# A nanobody against a bacterial SMI1/KNR4 family protein

A histidine on a strand of the target, a bacterial SMI1/KNR4 family protein, meets a glutamate, a phenylalanine and a tyrosine from the starting nanobody's CDR3 loop.

Target sequence: MTEIDQAVKRLVESGLAPRDFMCGCSEEEVNELEEFFGIQLPEAYRYFLERLGKSAGTFLIGTDFLFATLKQLRSEAEDLLETDNAPFRLSSRHFVFAVHQGYQFLFFDALAGDDPPVLHYLEGESEPKEVFPCFSRWLSNAVDDEIKAQEALEKGE

Starting nanobody: QVQLQESGGGLVEAGGSLRLSCLGSGLTSTILGNGWFRQAPGKEREFVASIRGRSGKTNYADSVKGRFTISRDNAKNTVYLQMSSLKPEDTAVYYCAGELKLFPYVWGQGTQVTVSS

Folding the sequences together gives this model.
Amino acid sequence: MTEIDQAVKRLVESGLAPRDFMCGCSEEEVNELEEFFGIQLPEAYRYFLERLGKSAGTFLIGTDFLFATLKQLRSEAEDLLETDNAPFRLSSRHFVFAVHQGYQFLFFDALAGDDPPVLHYLEGESEPKEVFPCFSRWLSNAVDDEIKAQEALEKGE
Amino acid sequence: QVQLQESGGGLVEAGGSLRLSCLGSGLTSTILGNGWFRQAPGKEREFVASIRGRSGKTNYADSVKGRFTISRDNAKNTVYLQMSSLKPEDTAVYYCAGELKLFPYVWGQGTQVTVSS
């Protein structure tokens, strides 16, 4: 949780998600997701949703990861796998938490601990790869990458 | 690394058309797809359109569907945004974006589009 708190702090301080544009999910909204998918969400991801799950300013603009879209992400990921003729299939334990423009998605195994490894599927690769050892590390890296990209834009790079 | 340069912005009357271009240079093979975003004064940057590098599939914000078309010329390393039926609400700085693995964008410097009534 401390790593998530630090990532959120950096995100706010950068101006990418000012506190006025940051909104988390309620307990009821997280329970709705769990009921819809028949799954218990990991504590790190639940904590993330409670902080940024409904609005996060411009963080990850162009990526579907906010509450309003979460119920459709698994279907979008399955469509990509089918279009690719991938041998890999999502199991009932998998939760897709981010989809970028229909050609890459991130997911975790909800039973792999409170802060599970993050897996990534990219169009054309046939199978997913573990890209981070835990969700909180993915979040920290995603925030730092967005800050770096914003700084590069401001410098005219 | 990758650099992106927008061009084609300007002043146009409502109902008019503009074509924006985005020229990529450097390590363009690292780009998995392209997008256009825009930012009006006092507003957050918003998604406009995207095109997948591999499949060529496109996505559009609801506010521009039917009016804007994104396309890519791979031989020229150039992405286009054809804008038609422009409205004053389309006034913004338009940014070209290159999509990288795991979701960070490379951004261009932006080009101003102003739609007068």

That histidine is H100. The binder's CDR1 and CDR2 reach its neighbours, target Q101 and Y103, while the framework covers target I61 and a helix bearing L153. Numbering is sequential along each chain and follows no antibody scheme. All structures and binding outcomes here are computed predictions, not measurements.

Each variant carries substitutions in the current lead, the best nanobody so far, and is compared with it.

## L32R and G33I

Together, L32R and G33I in CDR1 score far below the starting design. Binder L32 originally rests against target Y103 and L122, and G33 grazes Y103. The variant cannot be placed reliably, so crowding by the larger side chains is only an inference.

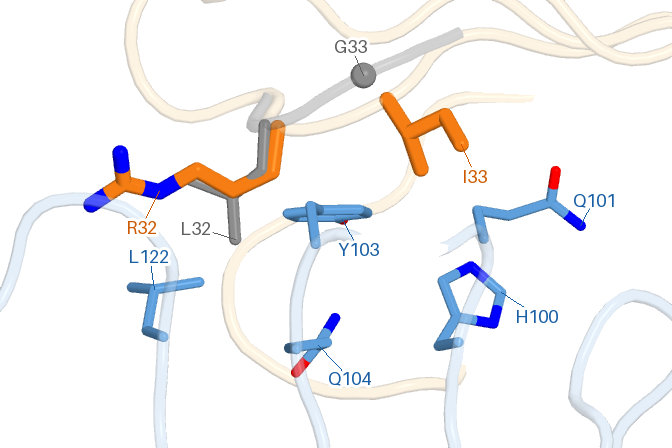
L32R and G33I near target Y103 and L122, with old side chains gray, new ones orange and target residues blue. The close-ups each come from a single predicted structure, whose polar contacts are dashed; a bond that most other predictions lack is treated as absent in the text.

## L100F

L100F in CDR3 is predicted to be neutral and is not kept. A glancing contact with target Q104 becomes a backbone hydrogen bond, which requires no aromatic ring.

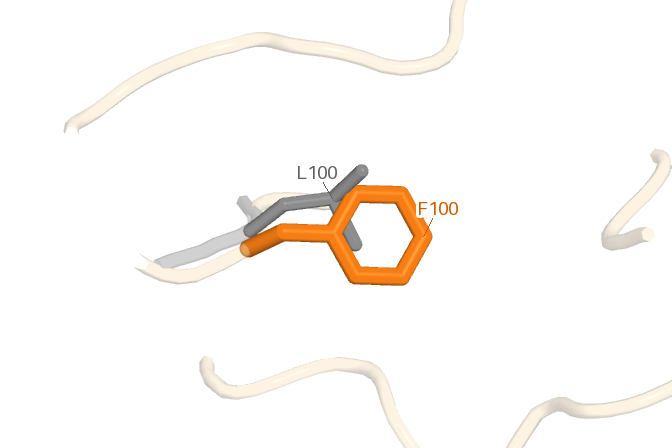
L100F, with no target residue close enough to draw.

## E99K and K101E

The CDR3 charge swap E99K with K101E comes out behind in the prediction. In the lead, E99 hydrogen-bonds to target H100 and Y103, and K101 lies against target H120. Lysine cannot accept hydrogen bonds as glutamate does, but no dependable pose emerges, and either substitution could be responsible.

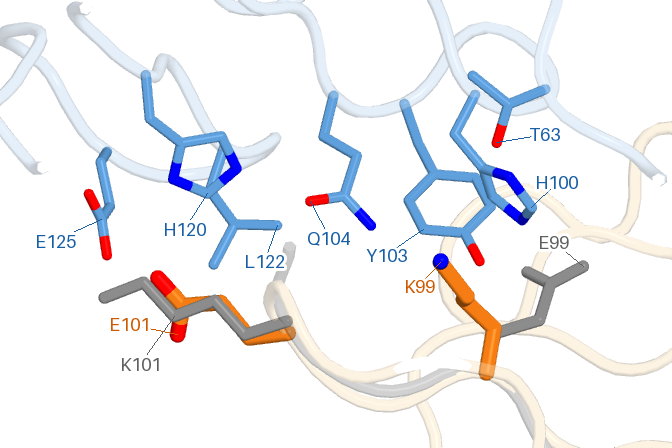
E99K and K101E near target H100, Y103 and H120.

## L32Q

L32Q scores level with the current lead, which stays. Glutamine preserves leucine's contacts with target Y103 and L122, suggesting that an uncharged polar side chain of similar size can serve here.

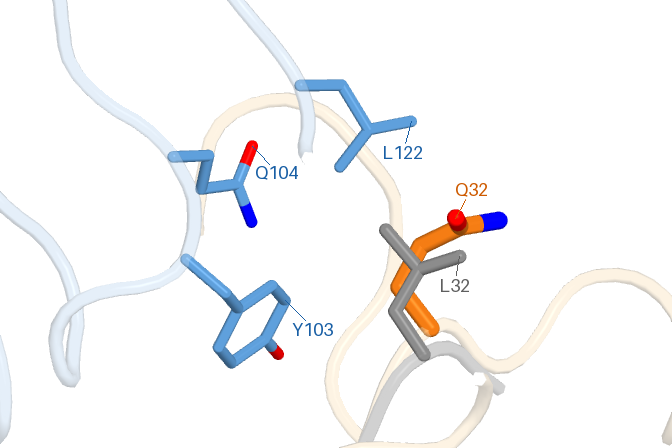
L32Q beside target Y103, Q104 and L122.

## F103S

F103S in CDR3 is predicted to be deleterious. The binder's phenylalanine nestles among target T63, A98, H100, Q104 and L106. With serine the model finds no convincing complex, probably because a small polar group cannot fill that pocket.

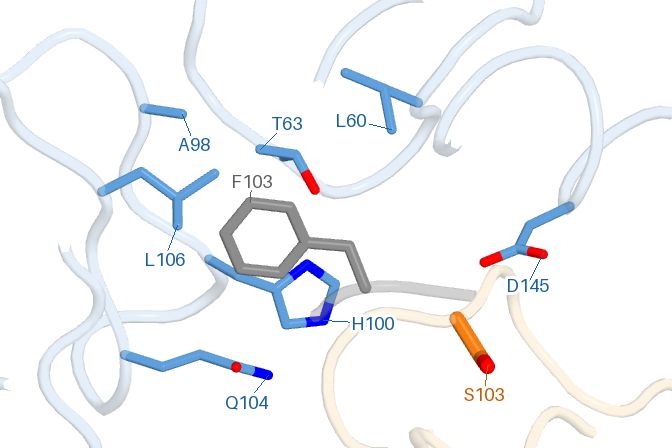
F103S laid onto the earlier design's pose, among target T63, A98, H100 and L106.

## L100R

L100R makes no appreciable difference to the prediction and is set aside. Like phenylalanine, arginine gains a backbone hydrogen bond to target Q104, so side-chain identity seems to matter little here.

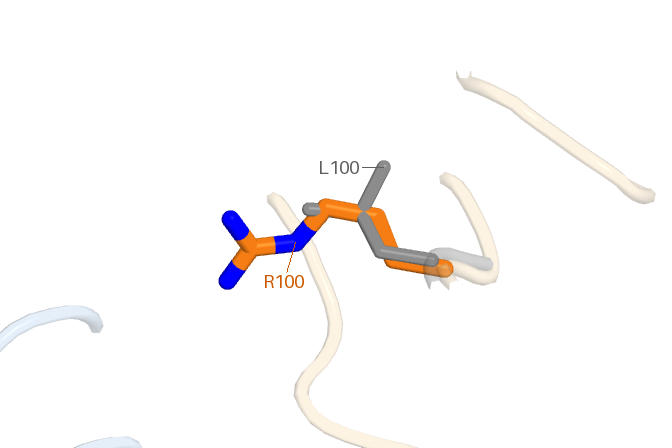
L100R, with no target residue near enough to show.

## G33Y

G33Y makes the nanobody less likely to bind, by the model. Glycine only brushes target Y103, and the variant's placement is uncertain. Both variants that enlarge this position fall behind, which may reflect limited room or a need for glycine's flexibility.

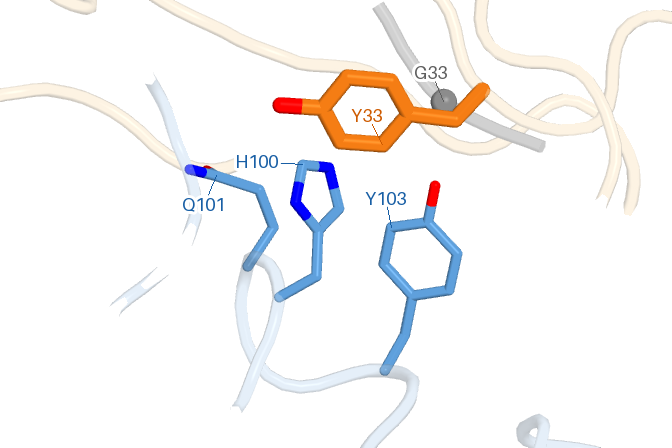
G33Y near target H100, Q101 and Y103.

## S55K and F103N

S55K in CDR2, combined with F103N, scores far below the current lead and yields no trustworthy pose. Binder S55 merely skims target E123, whereas F103 fills the pocket beside target H100. Losing the ring again is the likelier cause, though S55K may contribute.

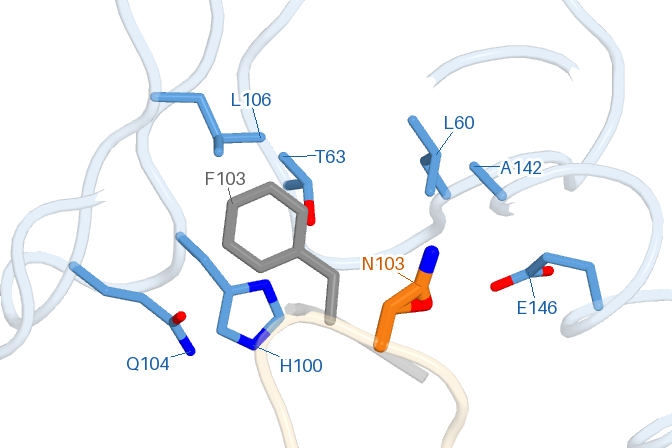
F103N among target T63, H100, Q104 and L106.

## R54S and L102G

The pair R54S and L102G is predicted to be deleterious. In the lead, R54 of CDR2 lightly touches target E123 and G124, while L102 of CDR3 contacts target H120 and V131 and makes a backbone hydrogen bond to Q104. Glycine could remove that packing and loosen the loop, but there is no reliable structure to confirm it.

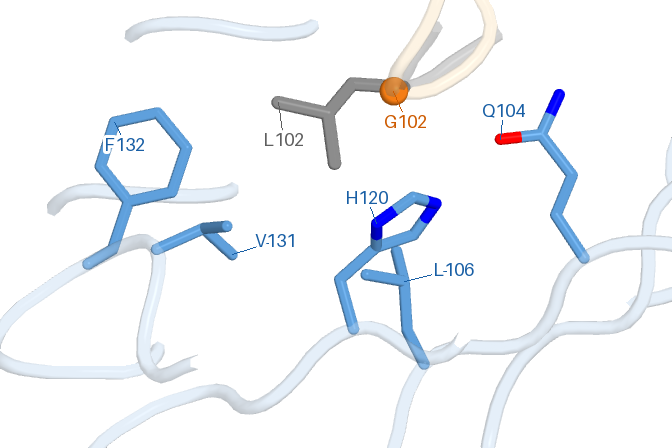
L102G near target Q104, H120 and V131.

## K57R and P104A

K57R in CDR2 with P104A in CDR3 comes out far ahead in the prediction and becomes the current lead. Before and after, binder position 57 has no stable contact and position 104 just grazes target D145. Elsewhere, binder F103 gains target F105, and binder K101 loses target H120. Removing proline may let CDR3 settle differently, but the contacts neither explain so large a gain nor assign the credit.

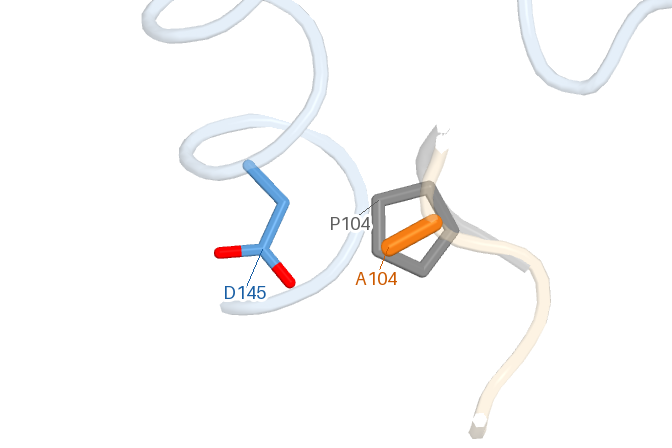
P104A beside target D145.

## R57K and E99T

R57K with E99T scores below the new lead. Threonine retains glutamate's hydrogen bonds to target H100 and Y103, and position 57 still lacks a steady partner. Binder R52 even gains contacts with target Q101 and G102, leaving the decline unexplained.

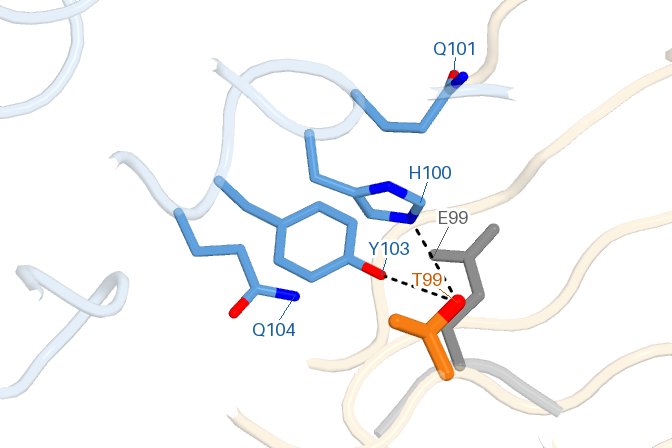
E99T near target H100 and Y103.

## L32D

By the model, the L32D variant is less likely to bind. Aspartate gives up leucine's packing against target Y103 and L122, and binder L102 loses its backbone bond to target Q104. Since glutamine is tolerated, the likely problem is charge or shorter reach rather than polarity itself.

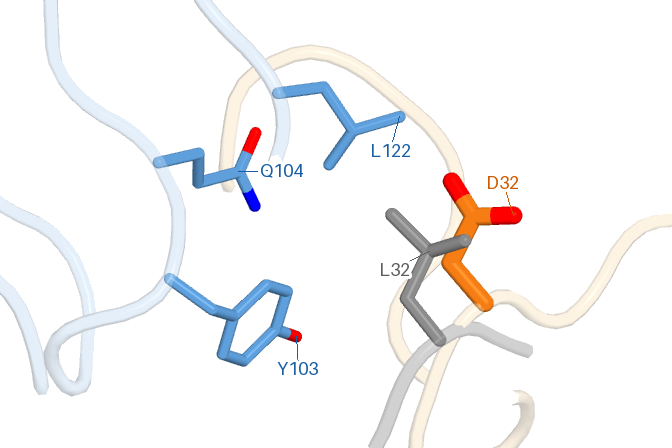
L32D near target Y103, Q104 and L122.

## R54H and Y105W

R54H with Y105W is predicted to be strongly deleterious. Histidine touches target E123 more lightly than arginine does. In CDR3, tryptophan keeps tyrosine's hydrogen bond to the backbone of target I61 and its contact with H100, but no longer packs against I61. Binder L32 and L102 also lose contacts, so the larger ring may shift the interface, although its effect is not isolated.

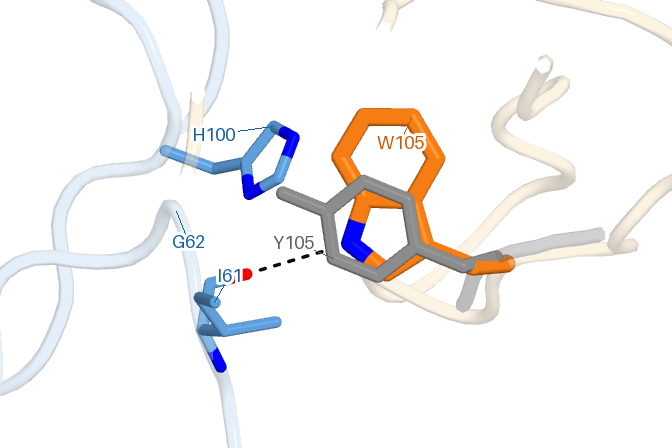
Y105W beside target I61, G62 and H100.

## Y105R

Y105R is predicted to be beneficial and is carried forward. Arginine leaves target H100, keeps both the packing and the backbone bond with I61, and adds contact with L60 and a salt bridge to E146. Its long stem and positive tip plausibly suit a hydrophobic patch bordered by an acid. Framework R45 also gains a hydrogen bond to target Q150.

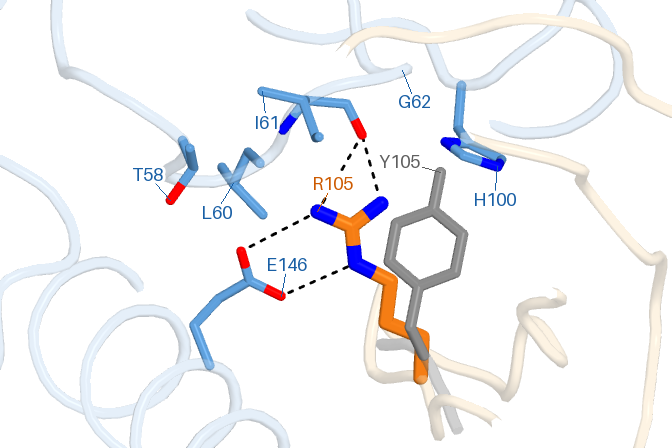
Y105R among target L60, I61, H100 and E146.

## S50F and G53V

S50F and G53V in CDR2 score above the current lead, and both are kept. Phenylalanine gives up serine's hydrogen bond to target Q101 but lies against both Q101 and Y103. Position 53 has no lasting contact either way. Binder R54 and R57 gain hydrogen bonds to the target backbone at E123 and Q101, respectively, so both packing and loop shape may contribute.

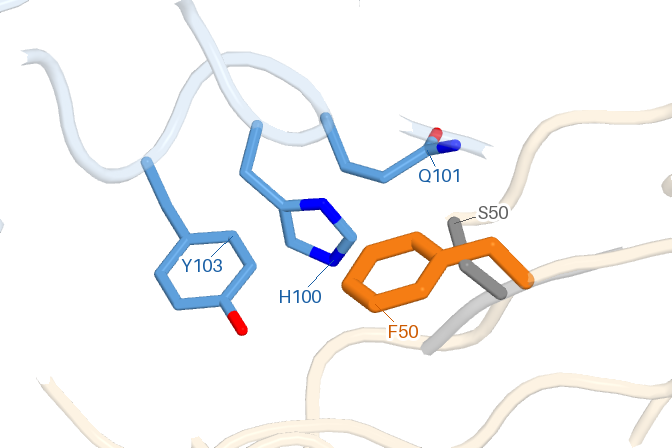
S50F near target H100, Q101 and Y103.

## F50V

F50V comes out behind in the prediction. Valine still touches target Q101 but loses Y103, and binder R54 loses its bond to target E123. This single substitution supports a role for the large ring, without settling what G53V adds.

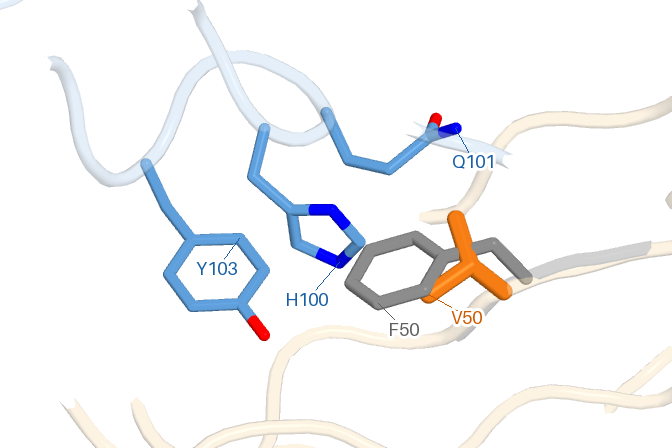
F50V near target Q101 and Y103.

## K101L and R105Y

With K101L and R105Y, the nanobody is less likely to bind, by the model. Leucine removes a positive charge near target K129 and contacts H120 instead of L122. Tyrosine regains target H100 but forfeits the salt bridge to E146. That loss is a plausible cause, given the result for Y105R alone, though K101L may share responsibility.

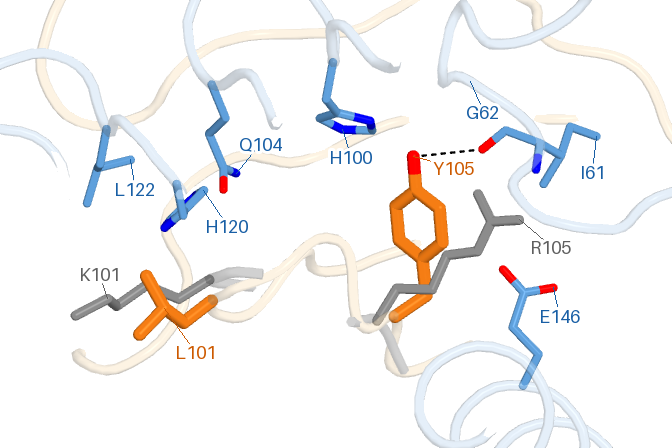
K101L and R105Y near target I61, H100, H120 and E146.

## F50L and R105D

F50L with R105D scores far below the current lead. Leucine maintains the contacts with target Q101 and Y103. Aspartate loses arginine's hold on target L60 and I61 and places a negative charge near E146. Repulsion and lost packing there probably dominate, although the two substitutions are not separated.

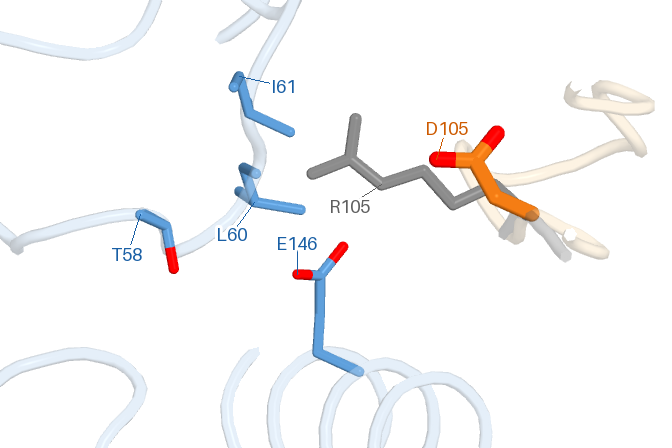
R105D near target L60, I61 and E146.

## The final design

The best design carries S50F, G53V, K57R, P104A and Y105R. It comes out far ahead of the start in the prediction, with a confidently modelled interface.

Final sequence: QVQLQESGGGLVEAGGSLRLSCLGSGLTSTILGNGWFRQAPGKEREFVAFIRVRSGRTNYADSVKGRFTISRDNAKNTVYLQMSSLKPEDTAVYYCAGELKLFARVWGQGTQVTVSS

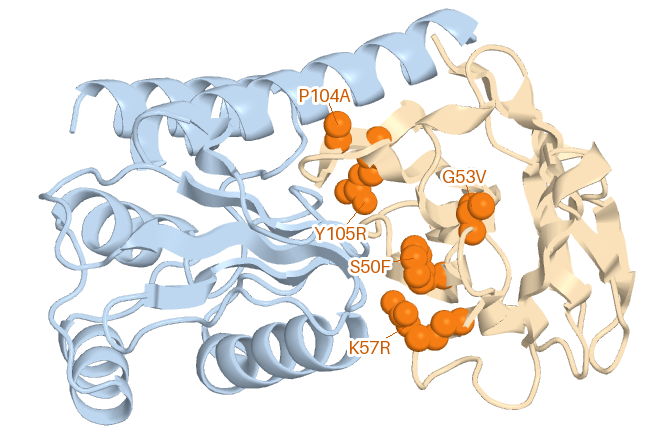
The final complex, with the target pale blue, the binder pale orange and side chains that differ from the start as orange spheres.

## What this target wants from a binder

In CDR3, the predictions favor a large hydrophobic side chain, F103, in the pocket beside target H100, and a long positive one, R105, spanning target I61 and E146. Binder L102 packs against target H120 and V131, while binder position 100 tolerates varied side chains.

Against target Y103, they favor phenylalanine at binder position 50 and leucine or glutamine at 32. Binder R57 and A104 are favored as a pair. In the final model, CDR2 arginines 52, 54 and 57 gather around target E123, and the framework covers target I61 and L153.

The predictions argue against small polar residues at binder position 103, bulk at 33, and aspartate at 32 or, probably, 105. Replacing binder E99 or L102, or putting tryptophan at 105, also looks unfavorable, though that evidence comes only from paired substitutions.